# A minibinder on the surface of ADAMTS-like protein 3

The surface of ADAMTS-like protein 3 covered by this binder ran from a set of strands, bearing exposed tyrosines and aliphatic side chains, across neighbouring loops to a helical patch. The binder was an 85-residue miniprotein. All structures and binding outcomes described here were computed, and none was measured in an experiment.

Target sequence: ASRMTGSDEHGDSGWDAWGTWSDCSRTCGGGASYSLRRCLNGGNCEGKNIRYRTCSNMDCPVESGDFRAQQCSAHNDIRYQGMVYEWIPVPYEPSAACALRCQARGRSLTVELAPKVLDGTRCRADALDMCISGVCQVRY

Starting binder: DEEFEIDKNKGMNDKELIDILKQMALVALIKNKSKGESLKAAEKAAKELYQFAKEQKVSSKYLKEFAEYLKKRISSSSLEKFLDQ

In the starting model, the binder's first helix lay across the middle of the site. Its I20 and M24 rested on the target's strands around Y34, L26 and V27 met target L118, and I30 reached the helical patch. The binder's N-terminal strand and loop ran past target Y52, while its second and third helices supplied contacts on the flanks.

Each mutant was compared with the template, meaning the best design up to that point, and a substitution was carried forward only if it improved on it.

## The N-terminal segment and the face of the first helix

Swapping in K8I left the binder with weaker predicted binding. In the template, this loop lysine packed against target Y52 and S133 and hydrogen-bonded to S133. Isoleucine is shorter and its side chain cannot donate a hydrogen bond, which may explain the loss, although the mutant could not be placed reliably enough to check.

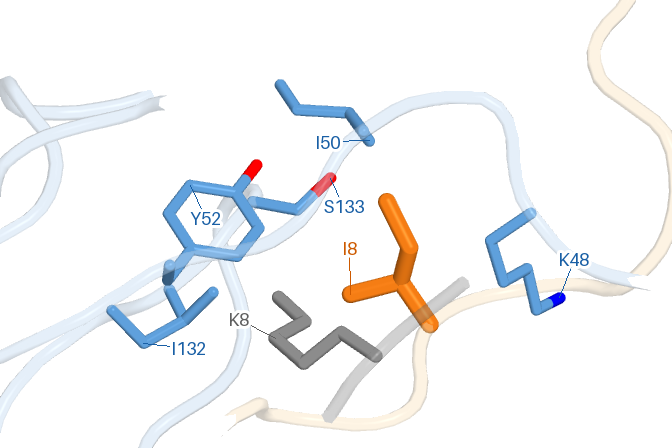
K8I beside target Y52, I132 and S133, with the old side chain in gray, the new one in orange and target residues in blue. Only one of the repeated predictions is pictured each time, with dashes for its possible hydrogen bonds; some don't hold up in repeat predictions, and the text doesn't count them.

The predicted verdict on K31W was reduced binding. Binder K31, on the first helix, had formed a salt bridge with target D23. Tryptophan removed the charge and brought a bulky ring to a polar loop, and either could have hurt. No dependable pose emerged to distinguish them.

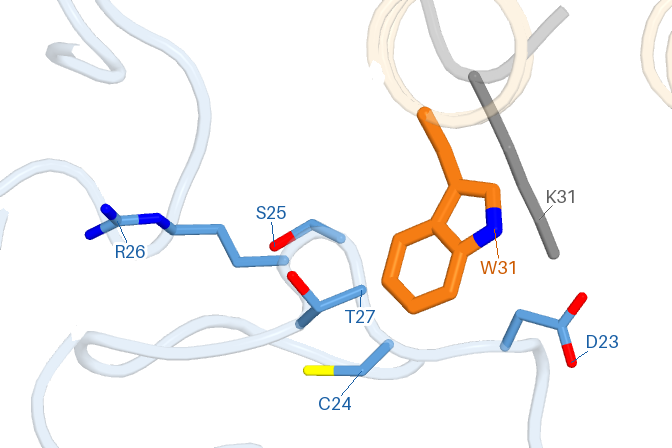
K31W with the target loop from D23 to T27.

As for Q23N, modelled binding suffered. The binder's glutamine had reached from the first helix to pack on target L118 and hydrogen-bond with Y34 and the backbone of D119. Asparagine keeps the amide but is one methylene shorter, so it plausibly fell short of those partners. The mutant's docking was uncertain.

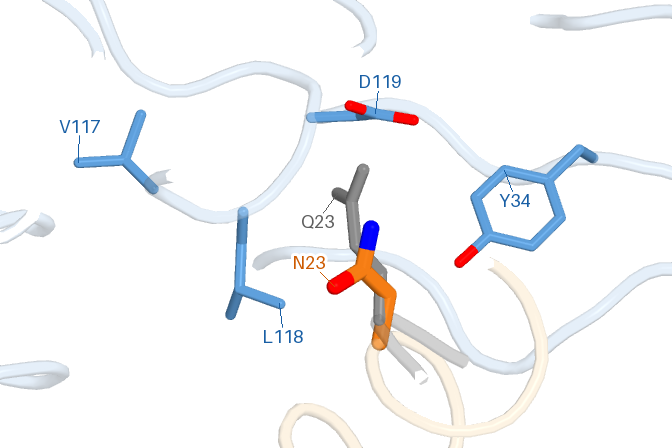
Q23N among target Y34, L118 and D119.

F4I was probably a neutral change in predicted binding, and it was not kept. On the binder's first strand, phenylalanine had lain against target R139, whereas isoleucine lay against T54. Elsewhere, binder K72 gained contact with target I78, while binder D7 lost its salt bridge to K48 and binder I30 its contact with Q70. The aromatic ring seemed dispensable.

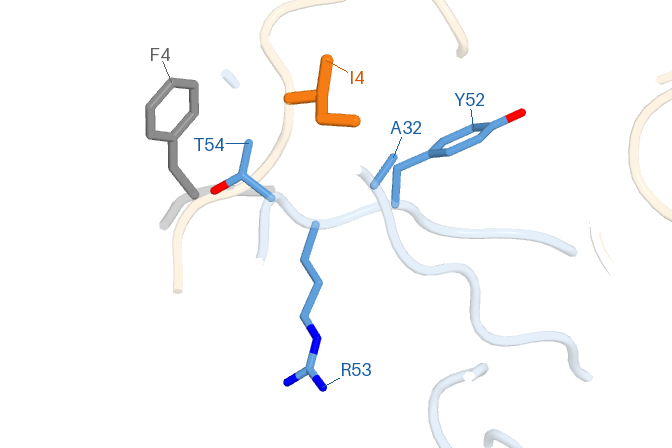
F4I near target Y52, R53 and T54, with the old binder laid onto the new pose.

Putting in I30L made for a weaker binder in the prediction, with no trustworthy pose. Binder I30 had packed against Q70 and Q71 in the target's helical patch. Leucine has the same volume but branches farther from the backbone, which suggested that hydrophobic bulk alone was not enough here.

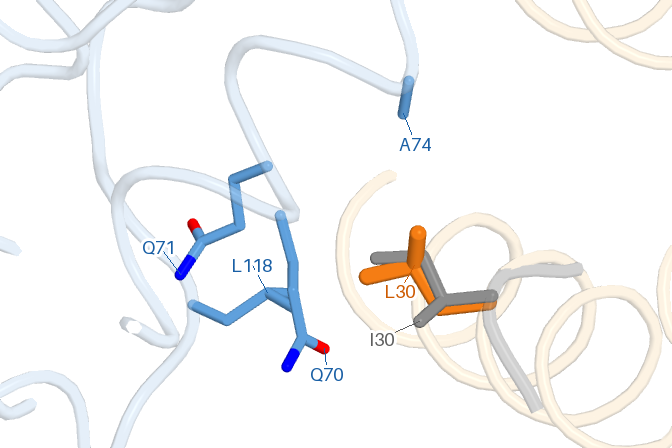
I30L facing target Q70, Q71 and A74.

For Q23Y, the computed verdict was greatly reduced binding. A rigid phenol ring probably could not fit where the binder's glutamine had threaded between target Y34, L118 and D119, or reproduce its hydrogen bonds. The complex was too uncertain to show where the ring went.

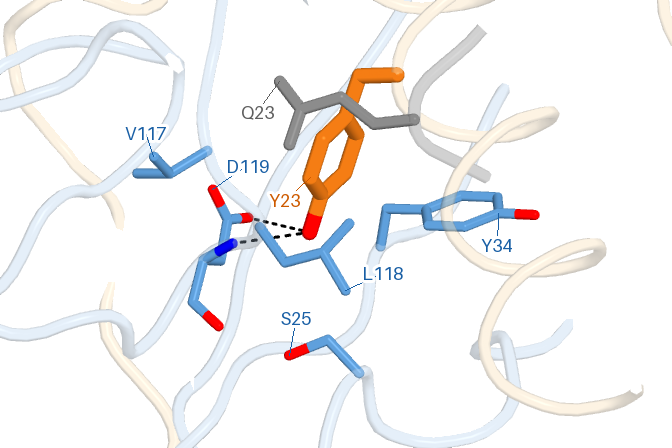
Q23Y with target Y34, L118 and D119.

With I30Q, predicted binding fell, and the binder found no convincing placement. Glutamine might in principle have paired with target Q70 or Q71, but its flexible, polar side chain was apparently a poor replacement for the compact packing of isoleucine.

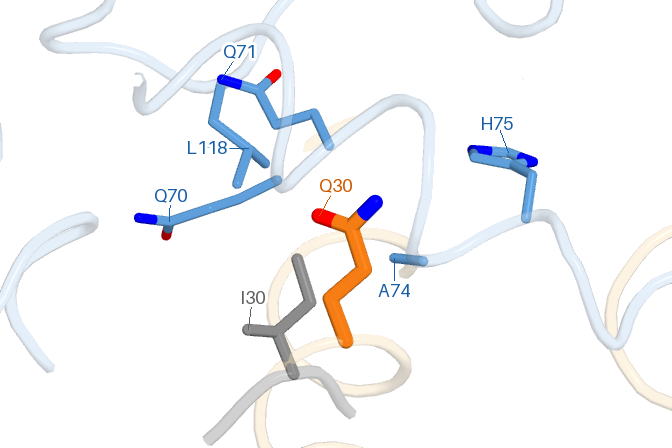
I30Q beside target Q70, Q71, A74 and H75.

N9V probably made a worse binder, according to the model. This asparagine in the binder's loop only grazed target K48, and the mutant had no reliable pose, so the contacts did not explain the result. Asparagine can adopt backbone angles that valine disfavours, and the loop may have needed that freedom.

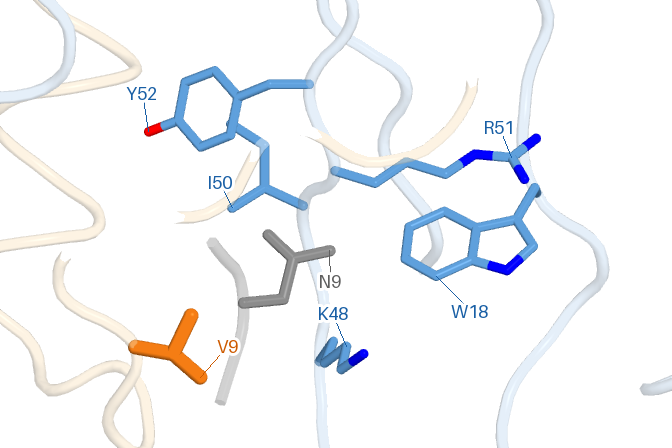
N9V near target K48, I50 and Y52, with the mutant laid onto the earlier design's pose.

Introducing I30T weakened predicted binding and again left the docking unresolved. Threonine retains the beta branch of isoleucine but offers less hydrocarbon to target Q70 and Q71. Taken with leucine and glutamine, it suggested that binder position 30 depended on both the shape and the nonpolar surface of isoleucine.

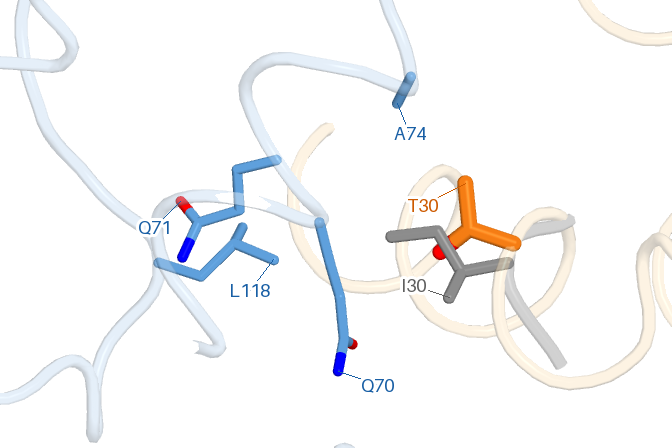
I30T facing target Q70, Q71 and A74.

## The first helix around target Y34, S25 and L118

The verdict on M24S was greatly improved predicted binding, and this mutant became the template. Methionine had packed on target Y34 and L36. Serine gave up L36 but stayed against Y34 and hydrogen-bonded to it.

The pose also shifted. Binder D1 gained packing on target T54 and a hydrogen bond to N57, and binder F4 settled on target Y52. In exchange, binder I20 left Y52, and binder K31 and K33 lost their salt bridges to target D23 and D77. A small hydroxyl side chain may have let the helix seat better against the tyrosine, though the gain could not be assigned to any single contact.

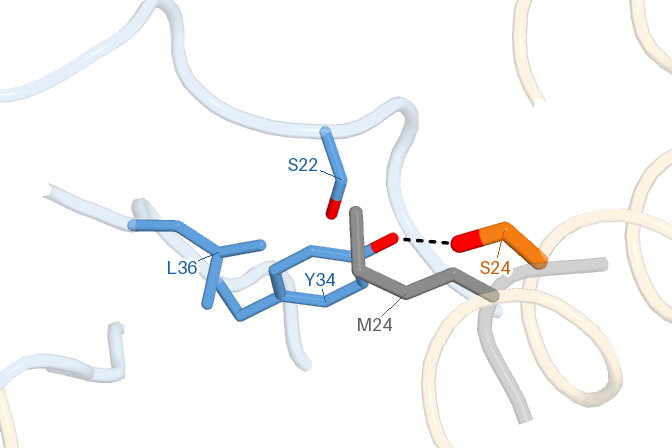
M24S next to target S22, Y34 and L36.

In the case of Q23E, modelled binding was essentially unaffected, and the template kept glutamine. That glutamine now packed on target L118 and D119 and hydrogen-bonded to the D119 backbone. Glutamate retained L118 and formed a salt bridge with target K116, but also brought its charge close to the acidic D119, so gain and penalty may have cancelled. Binder E5 lost a salt bridge to target K48 as well. Unlike asparagine and tyrosine, tried on the earlier template, glutamate preserved the length and shape of glutamine.

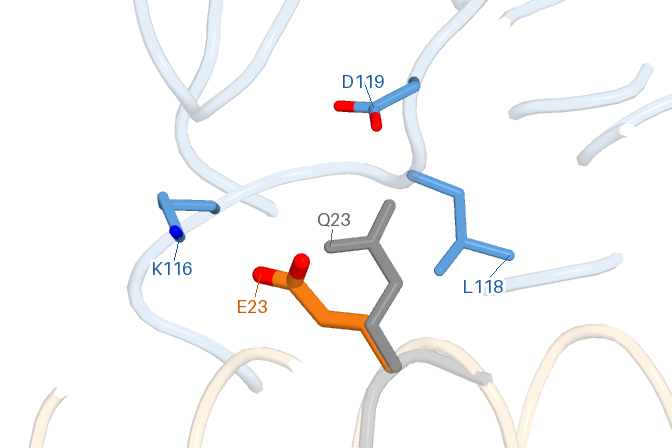
Q23E among target K116, L118 and D119.

L17A was predicted to give a much worse binder. The leucine, on the first helix, only brushed target L36, and alanine made no lasting contact. The bridge from binder E5 to target K48 disappeared, but that had also happened in the neutral Q23E mutant. The contacts thus hardly accounted for so large a drop, and the leucine may instead have supported the binder's own fold.

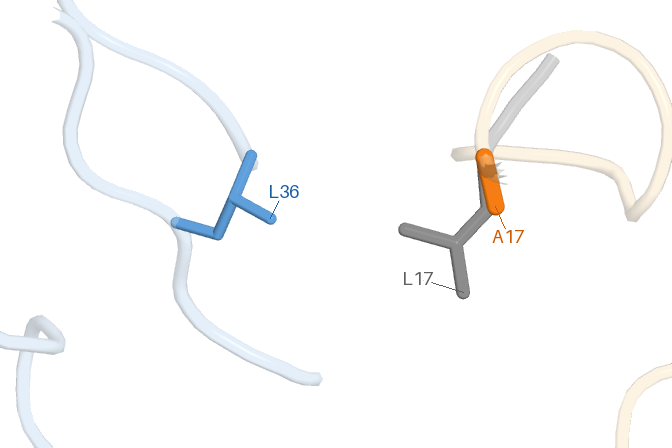
L17A near target L36.

Swapping in L21A also lowered the expected binding. Binder L21, a helical turn farther along, had made only glancing contact with target Y34, and alanine had no steady partner on the target. Here too, lost packing within the binder was a possible cause.

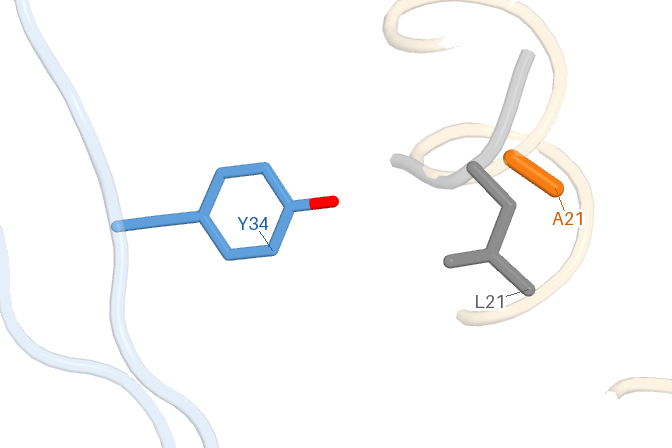
L21A near target Y34.

The computed verdict on V27F was sharply reduced binding. Binder V27 had packed on target S25 and L118. Phenylalanine kept both and added R26 and F67, while binder I30 picked up target A74. However, binder Q23 and K31 lost their hydrogen bonds to the backbones of target D119 and C24, and binder E5 lost its bridge to K48. The ring touched more of the target, but perhaps did so by wedging the helix away from the loops.

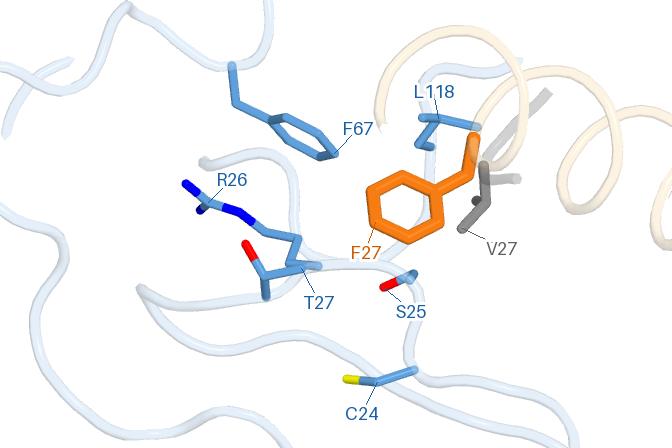
V27F among target S25, R26, F67 and L118.

With V27S, predicted binding improved, and the substitution joined M24S in the template. Serine no longer packed on target L118, but it stayed against S25 and hydrogen-bonded to its backbone. An exposed loop backbone offers polar groups that valine cannot satisfy, which plausibly explained the gain. The links from binder E5 to target K48 and from binder Q23 to target D119 were lost here too, so their loss alone was unlikely to explain the phenylalanine result.

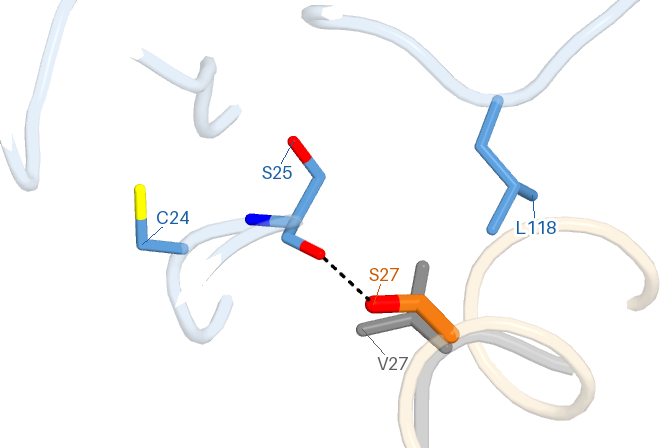
V27S beside target C24, S25 and L118.

## The flanking helices and the surface around target L118

E48D was probably neutral for modelled binding and was not carried forward. Neither glutamate nor aspartate at this position on the binder's second helix held a persistent contact with the target. Shortening the side chain while keeping its charge presumably changed little at the interface.

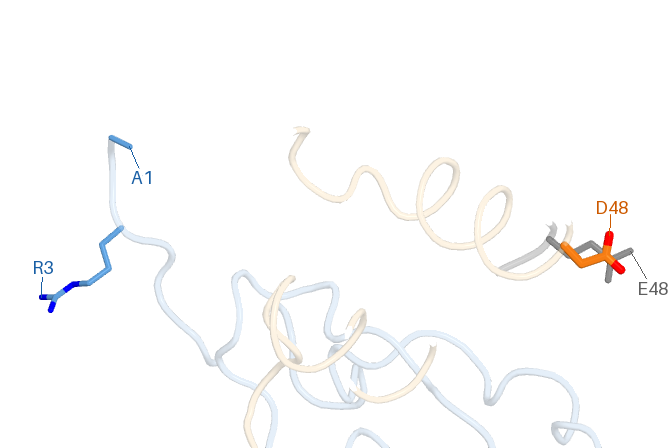
E48D with target A1 and R3.

Introducing L26W left a weaker predicted binder. The first-helix leucine had packed on target L118, and tryptophan extended that footprint to A74, H75 and I78. Binder S27 also gained contact with L118, and binder K33 regained its salt bridge to target D77. Against this, binder I30 lost target Q70 and binder R73 lost its hydrogen bond to target H75. The indole may have displaced neighbours that served the helical patch better.

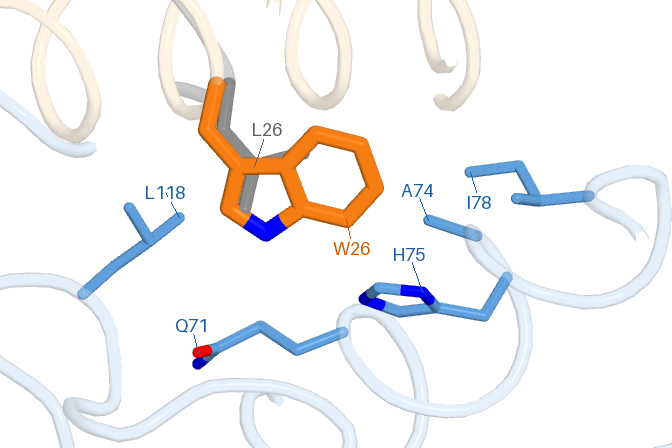
L26W against target A74, H75, I78 and L118.

For R73G, the verdict was a fall in predicted binding. From the binder's third helix, arginine had hydrogen-bonded to target H75 and packed on I78, and glycine did neither. This agreed with the hint from L26W that the H75 bond was useful, although glycine could also have loosened the helix.

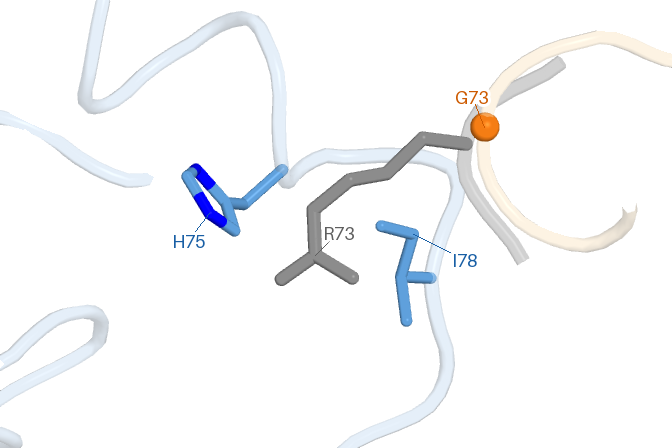
R73G opposite target H75 and I78.

As for S27E, computed binding was about the same, and serine stayed in the template. Glutamate lacked the hydrogen bond to the backbone of target S25, but packed on both S25 and L118, with its charge near target D119. The added packing may have offset those costs. Binder position 27 therefore did not have to be small, since a longer, flexible polar side chain was tolerated.

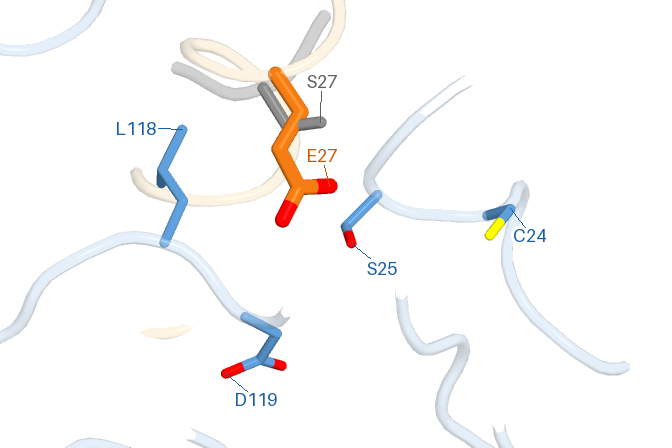
S27E among target S25, L118 and D119.

## The interface as a whole

The best design overall carried M24S and V27S, and it was predicted to bind far better than the starting design, with a confidently modelled interface.

Final binder: DEEFEIDKNKGMNDKELIDILKQSALSALIKNKSKGESLKAAEKAAKELYQFAKEQKVSSKYLKEFAEYLKKRISSSSLEKFLDQ

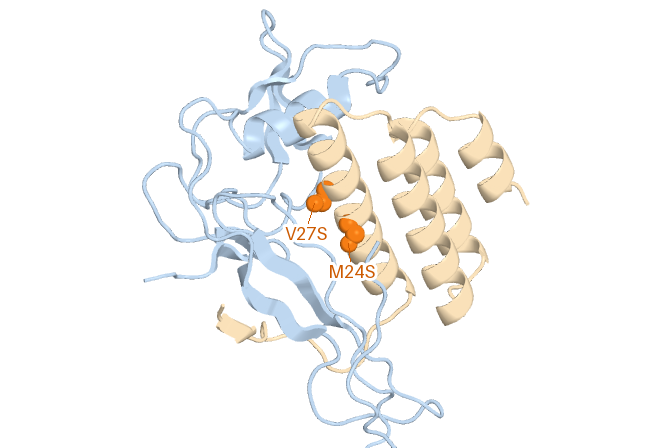
The whole final complex, with the target in pale blue, the binder in pale orange and the side chains that differ from the start as orange spheres.

The first helix carried most of the final interface. Binder I20 packed on target Y34 and binder S24 hydrogen-bonded to it, binder Q23 and L26 covered target L118, and binder I30 lay on target Q70 and Q71. Binder Q23, S27 and K31 hydrogen-bonded to the target backbone at K116, S25 and C24, respectively. On the flanks, binder M12 and F52 met target L36, binder Q56 met target R38, and binder R73 held target H75 and I78.

Against this target, the predictions favoured a helix with polar side chains at the centre of its binding face and moderately sized hydrophobic ones alongside. On the binder, that meant serine at 24, a polar residue at 27 (serine, with glutamate about as good), and the reach of glutamine or glutamate at 23. They also favoured keeping leucine at 26, isoleucine at 30, and the long basic side chains at 8, 31 and 73.

The predictions argued against aromatic rings at binder positions 23, 26, 27 and 31, even where a ring added contacts. They also argued against trimming binder L17 or L21 to alanine or replacing N9 with valine, because these residues mattered despite making little contact with the target.